# Shaping a minibinder against a ladderlectin-like protein

A phenylalanine on a β-strand is the landmark of this site on a ladderlectin-like protein from Percomorphaceae. Nonpolar and acidic side chains surround it, and a helix with several small residues runs nearby. The binder is a helical protein of 81 residues. All the structures and binding outcomes described here are computed, and none has been measured.

Target sequence: MIGASKAQEIVCPEGWTRFQGRCYYYNTEALTWPEADANCAGLEASLVSIHSPQEYTFLFQQVPVNGISATWLGGFYLEGEWMWLDGSWFYQGFFAEPSPYNTNPCLSVFSSDGWINYNCNQYFPSFCVKAALSHTGQTE

Starting binder sequence: MSKYSLPELFELFMKAQSAGIGSPAQFELAKQFAEATGNKELAEAADSPEDRKKFYRDFLKAKKKLQQENPEAFKAYLASR

This is the structural model for those sequences.
Amino acid sequence: MIGASKAQEIVCPEGWTRFQGRCYYYNTEALTWPEADANCAGLEASLVSIHSPQEYTFLFQQVPVNGISATWLGGFYLEGEWMWLDGSWFYQGFFAEPSPYNTNPCLSVFSSDGWINYNCNQYFPSFCVKAALSHTGQTE
Amino acid sequence: MSKYSLPELFELFMKAQSAGIGSPAQFELAKQFAEATGNKELAEAADSPEDRKKFYRDFLKAKKKLQQENPEAFKAYLASR
């Protein structure tokens, strides 16, 4: 009983939003897909992977209300398969209207109905994700 | 003495990442990164076309490992580019 009442608090850095044990950051700076990957790495994070409709809906709601551009995710197409940069399993995604994969091998979110693939040299905002830290591992 | 500096290693994998996904240029740059970091297994895998997806995944792991082991240096690199 006492141990349960002292359960770890899952925290995210200032400016990050928590969802189900992970911390998410929306970077408003428009970057190419590789630049967005580097930016997330600089924040000790990765371009986001998505594993449920609830997670997709959560992320889409983080895009500004006038959402007129796509937002980069961590998905990419290589030799017949979609993959996540963070190494997690890529199931069949929530594609709204897919474009040819070989010329548009980078993944984004644009609408509430699904994600869309684009050429990796386009400039978009991006989502970064990292695991939330527990207070028991926190230093002063 | 002839080994690459951390900023040079970061620039090398950034160039590899920016090359077309799956392109010969990307694999050559990733091989140069592997050689520069002394990762002989990855460098040798770059010459094996049989599993390009495995090579790419191993390259991503090596890249991430370098970033995670040198977080302040990578942050400084990004600020300086």

At the start, binder helix 4 lies across that phenylalanine, target Phe76, and the loop after helix 1 reaches it too. Binder helix 5 rests against target Ala38, Ala41 and Gly42. Each design is made from the running best and compared with it.

## K75R

Q: What happens when binder Lys75, in helix 5, becomes arginine?

A: Predicted affinity increases. Lysine only grazes target Gly42, whereas arginine forms a salt bridge with target Glu44. Both are positive, so arginine's longer reach and broader charged group probably make the difference. K75R is carried forward.

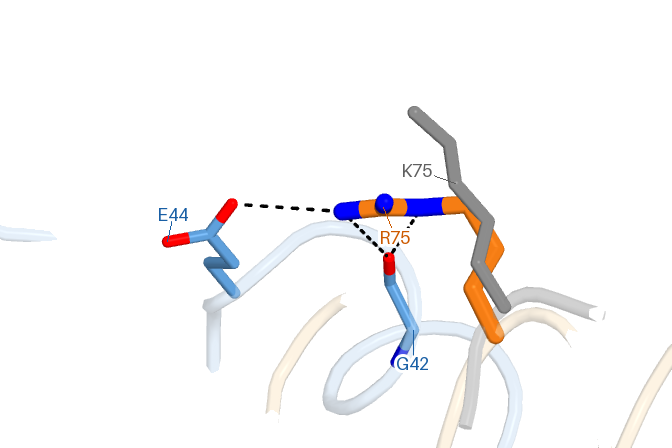
K75R near target Gly42 and Glu44, with the old side chain gray, the new one orange and target residues blue. Dashes in these pictures mark polar contacts in a single prediction; the text counts only contacts that most of the models share.

## Q67E

Q: How does glutamate fare in place of binder Gln67, in helix 4?

A: The modelled interface improves. Glutamine hardly reaches target Ala41, while glutamate packs against it. No salt bridge appears, so closer packing may be the benefit. Q67E joins the running best.

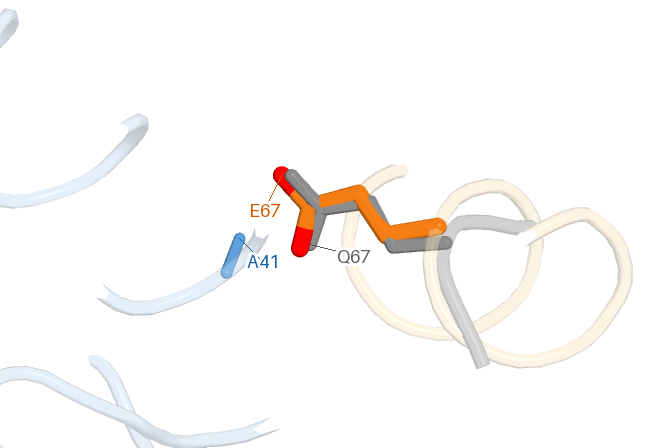
Q67E beside target Ala41.

## L60K

Q: What follows from changing binder Leu60, in helix 4, to lysine?

A: Predicted affinity is far lower. Leucine sits against target Phe76 and Leu85, but with lysine the binder cannot be placed reliably. This nonpolar patch probably offers a charged group nothing to replace the water it would shed. Leu60 stays.

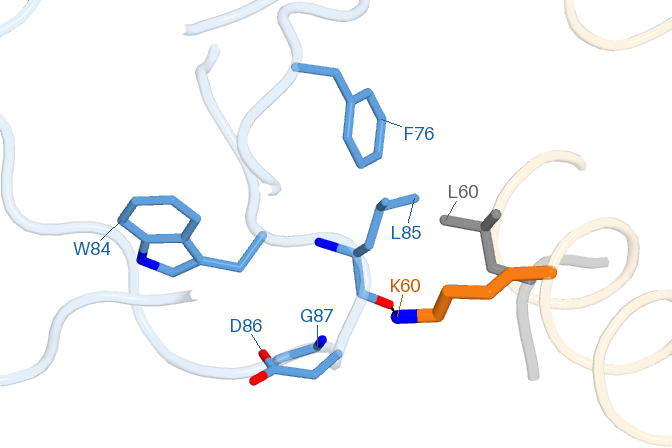
L60K with target Phe76, Trp84 and Leu85.

## F74R

Q: What does arginine do in place of binder Phe74, in helix 5?

A: It is computed to be strongly unfavorable. The phenylalanine ring covers target Ala38, Ala41 and Gly42, and the mutant has no dependable binding pose. Such small residues leave a shallow surface that likely suits a compact ring better than a long, charged chain. Phe74 is retained.

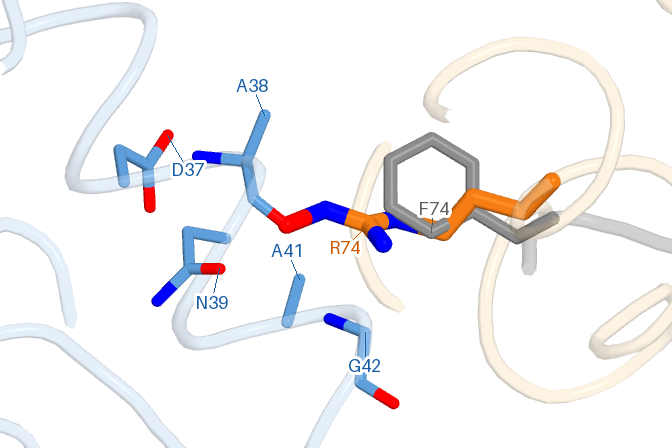
F74R facing target Ala38, Ala41 and Gly42.

## L78I

Q: Does it matter if binder Leu78, in helix 5, becomes its isomer isoleucine?

A: Yes, predicted affinity decreases sharply. Either residue packs against target Ala38. Elsewhere, binder Lys53 gains contact with target Met83, but binder Lys64, Glu67 and Pro71 lose their respective contacts with target Ser46, Ala41 and Glu44. Isoleucine branches nearer the backbone, which may shift how the helices sit. Leucine is kept.

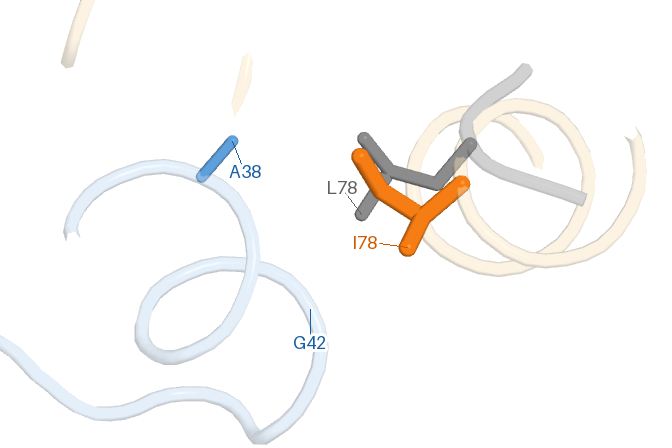
L78I near target Ala38 and Gly42.

## K63P

Q: What is the effect of replacing binder Lys63, in helix 4, with proline?

A: The modelled interface deteriorates severely. Lysine makes a salt bridge with target Asp37, whereas the proline design finds no convincing placement. Proline removes the charge and lacks the backbone NH used in helical hydrogen bonds, so either effect could be responsible. Lys63 remains.

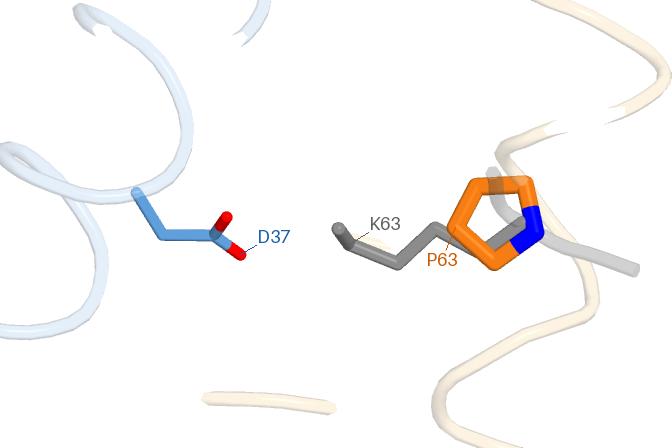
K63P laid onto the earlier design's pose, beside target Asp37.

## G22I

Q: How does the design respond when binder Gly22, in the loop after helix 1, becomes isoleucine?

A: Predicted affinity is much lower. Glycine just brushes target Leu78, and the mutant's position on the target is uncertain. The loop may need glycine's backbone freedom, or may lack room for a branched side chain. The mutation is dropped.

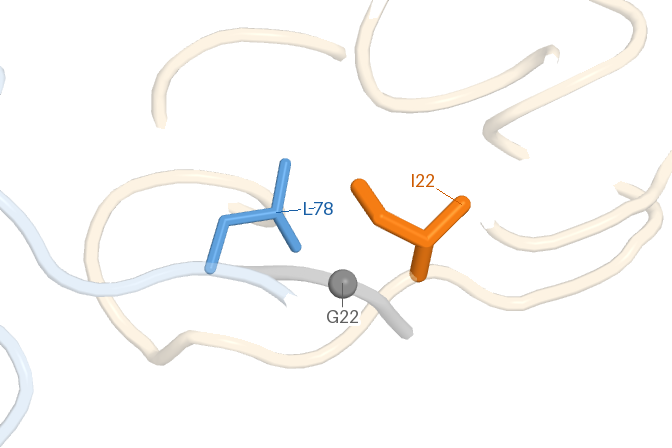
G22I superimposed on the earlier design's pose, near target Leu78.

## D58E

Q: What comes of lengthening binder Asp58, in helix 4, to glutamate?

A: The mutation is computed to be very unfavorable. Neither residue touches the target consistently. Binder Arg52 gains packing against target Leu78, while the Lys64, Glu67 and Pro71 contacts lost with L78I vanish again. Nothing in the contacts at position 58 explains this shift. Asp58 stays.

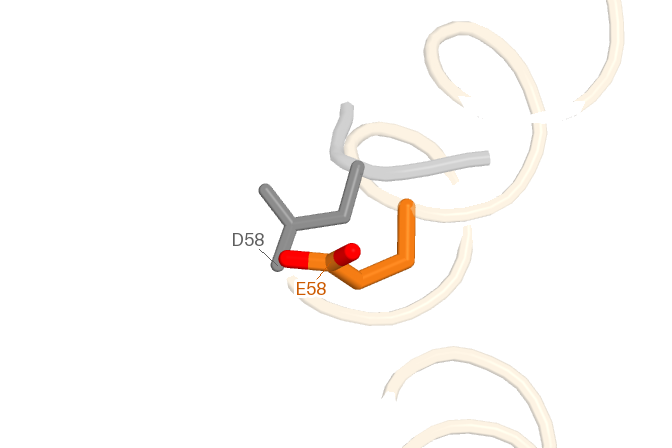
D58E, with no target residue close enough to draw.

## P71M/R81H

Q: What if binder Pro71, in helix 5, becomes methionine and the terminal Arg81 becomes histidine?

A: Predicted affinity decreases greatly. Pro71 rests against target Glu44, and Arg81 skims target Glu35 and Ala38. The double mutant yields no trustworthy pose, and the two effects cannot be separated. Neither mutation is kept.

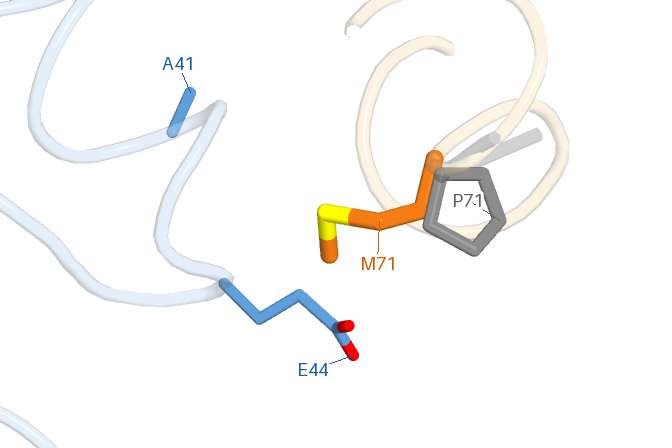
P71M laid onto the earlier design's pose, with target Ala41 and Glu44.

## Q17R/R81N

Q: How does the binder fare with arginine for Gln17, in helix 1, and asparagine for Arg81?

A: The pair is computed to be highly unfavorable. Beforehand, Gln17 hydrogen-bonds to target Asp37 and Arg81 makes only glancing contacts. Afterwards, no reliable complex emerges. This design and the previous one both remove Arg81, but neither isolates its role. The running best is unchanged.

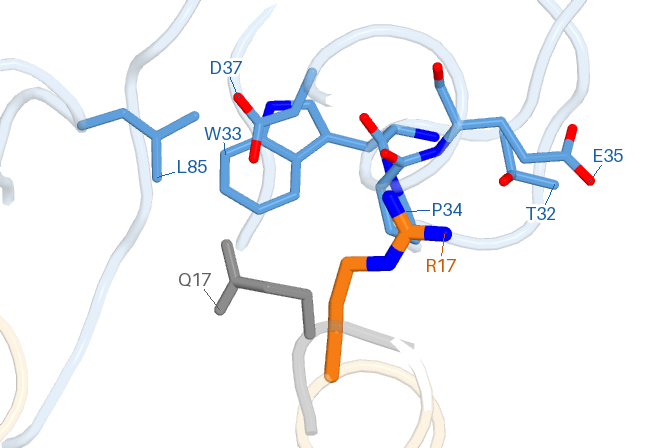
Q17R overlaid on the earlier design's pose, near target Trp33, Pro34 and Asp37.

## I21P/E44S

Q: What happens when binder loop residue Ile21 becomes proline and the binder's own Glu44, in helix 3, becomes serine?

A: Predicted affinity is higher. Pro21 keeps isoleucine's contacts with target Phe76, Pro105 and Cys120, and trades target Leu78 for Cys106. Binder position 44 has no lasting target contact either way. There are apparent costs too: binder Gln17 loses its hydrogen bond to target Asp37, and binder Glu67 now lies near that like-charged residue. Proline may stiffen the loop in a shape that fits the nonpolar patch, though neither mutation can be credited alone. Both are carried forward.

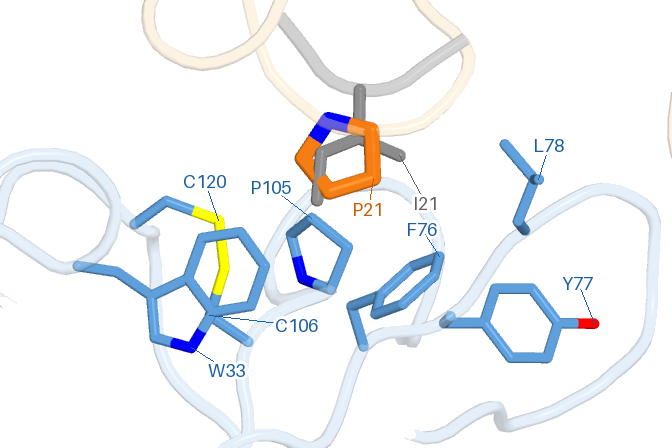
I21P among target Phe76, Leu78, Pro105, Cys106 and Cys120.

## R52Q/R75T

Q: What results from turning binder Arg52, in helix 4, into glutamine and Arg75, in helix 5, into threonine?

A: The modelled interface deteriorates markedly. Gln52 packs against target Glu79 as arginine does. Thr75, however, gives up the salt bridge to target Glu44, along with the packing and backbone hydrogen bond at target Gly42. Binder Met14 and Glu67 also lose their packing, while Gln17 picks up target Pro34. Losing Arg75 is the likelier cause, although this design does not isolate it. Both arginines stay.

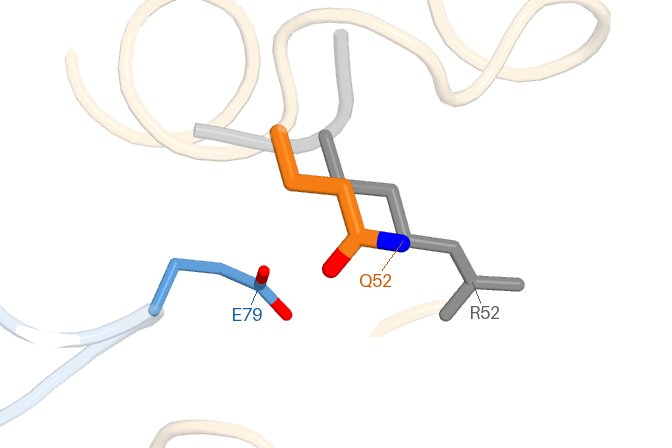
R52Q beside target Glu79.

## F74W

Q: How does tryptophan compare with binder Phe74, in helix 5?

A: Predicted affinity is far lower. Packing across target Ala38, Ala41 and Gly42 shrinks to a light touch on Ala41. Around target Asp37, binder Gln17 regains its hydrogen bond and Glu67 is no longer close, but this does not compensate. The larger ring probably cannot lie as snugly on the helix, so Phe74 is kept.

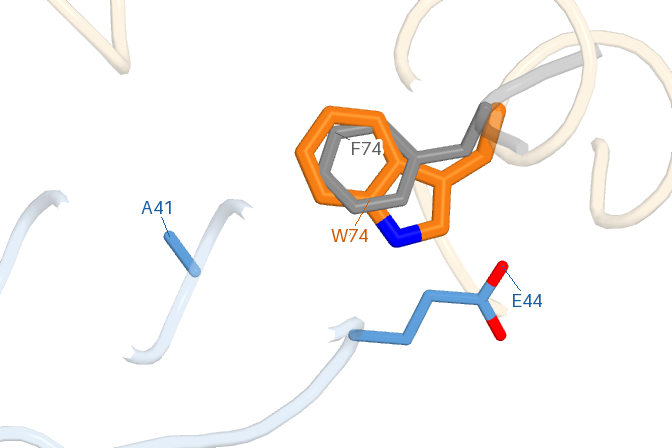
F74W near target Ala41 and Glu44, with the old binder laid onto the new pose.

## F74R after I21P/E44S

Q: What does arginine at binder position 74 do now that the running best carries I21P/E44S?

A: Again, predicted affinity decreases steeply. The ring's packing on the target helix gives way to an uncertain pose. Together with F74W, this suggests that the spot needs both nonpolar character and a particular shape. The running best stands.

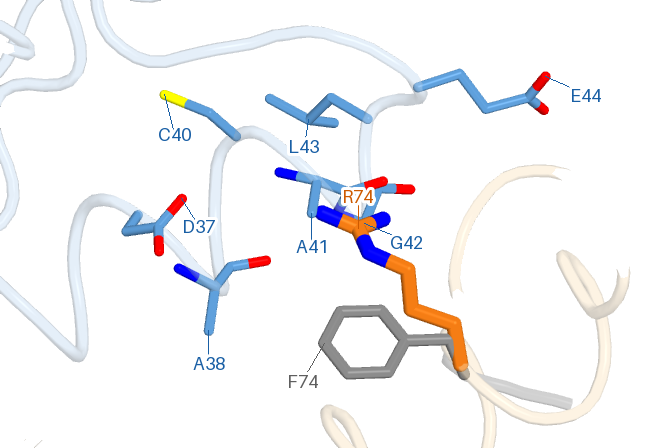
F74R laid onto the earlier design's pose, with target Ala38, Ala41 and Gly42.

## R57F

Q: What does phenylalanine bring in place of binder Arg57, in helix 4?

A: Predicted affinity is lower. Arginine forms a salt bridge with target Glu81 and leans on Met83. Phenylalanine keeps Met83 and adds target Phe76 and Gly87, but forfeits the bridge. Binder Pro21 gains target Trp33, while binder Glu67 leaves target Ala41 and Arg75 loses its hydrogen bond to target Gly42. The added packing apparently does not repay these losses. Arg57 remains.

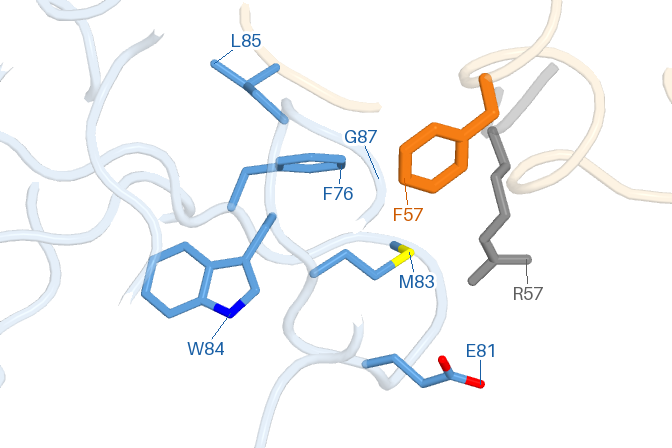
R57F with target Phe76, Glu81, Met83 and Gly87.

## Y56R

Q: What if binder Tyr56, in helix 4, becomes arginine?

A: This is computed to be strongly unfavorable. Tyrosine packs against target Leu78, and arginine against both Leu78 and Phe76. Binder Gln17 recovers its bond to target Asp37, while Glu67 withdraws from target Asp37 and Ala41. Despite the wider contact, a charge beside this nonpolar patch is probably costly, as with L60K. Tyr56 is retained.

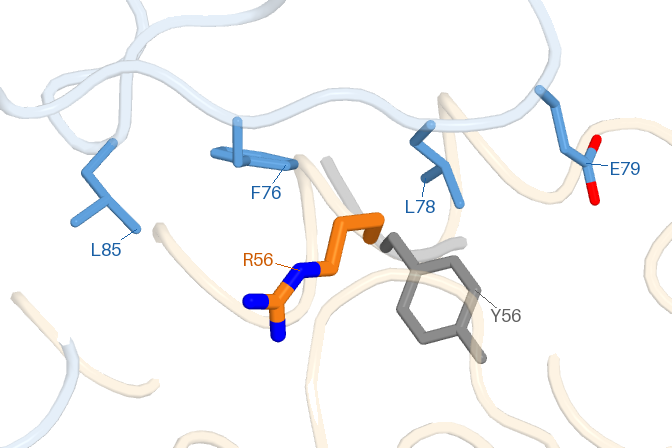
Y56R near target Phe76, Leu78, Glu79 and Leu85.

## F13M

Q: How does methionine fare in place of binder Phe13, in helix 1?

A: Predicted affinity decreases. Neither side chain holds a target contact, yet the contacts of binder Gln17 and Glu67 change just as they do with Y56R. Phe13 may support the binder's own fold, but the interface contacts do not settle the cause. The mutation is set aside.

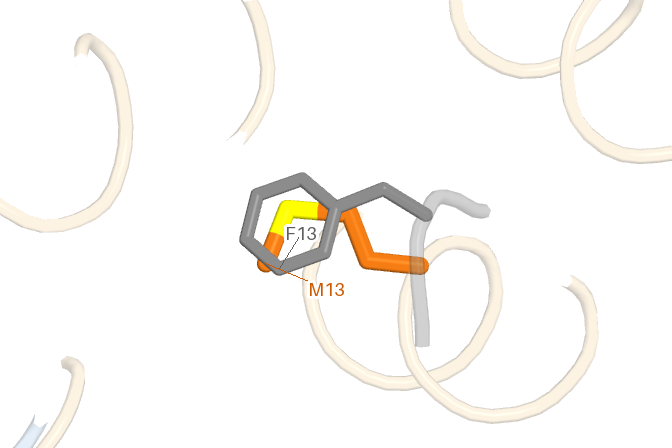
F13M, with no target residue near enough to show.

## What this target wants from a binder

The best design overall is I21P/E44S/Q67E/K75R, with predicted affinity far higher than that of the starting binder and a confidently modelled interface.

Final binder sequence: MSKYSLPELFELFMKAQSAGPGSPAQFELAKQFAEATGNKELASAADSPEDRKKFYRDFLKAKKKLEQENPEAFRAYLASR

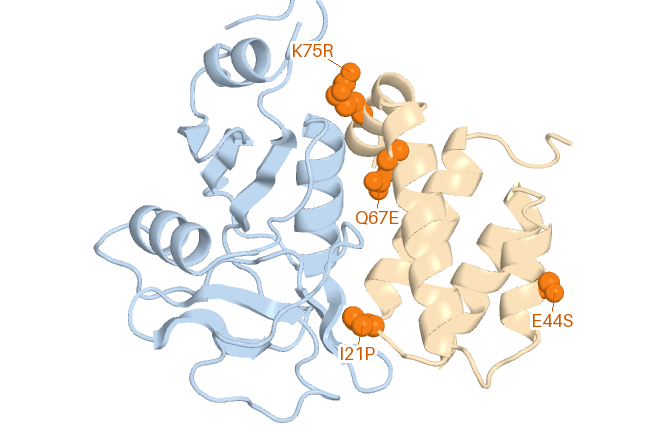
The final complex, with the target pale blue, the binder pale orange and the side chains that differ from the start as orange spheres.

The predictions favor uncharged packing on two patches. Around target Phe76, Leu78 and Leu85, the binder supplies Leu60, Tyr56 and a loop bearing Pro21 (tested only alongside E44S) and Gly22. On the target helix, Phe74 covers Ala38, Ala41 and Gly42, with binder Met14 and Leu78 against Ala38 and Glu67 against Ala41.

Around those patches, the predictions favor long, positive side chains facing the target's acids: binder Lys53 and Arg57 for Glu81, Lys63 for Asp37, and Arg75 for Glu44. Binder Lys64 adds a hydrogen bond to target Ser46.

They disfavor positive charges at binder positions 56, 60 and 74, proline at 63, bulk at 22, and trading a salt bridge for extra packing at 57. Even conservative swaps such as F74W and L78I are computed to be costly, as are D58E and F13M away from direct contact, so a similar side chain should not be assumed to be a safe one.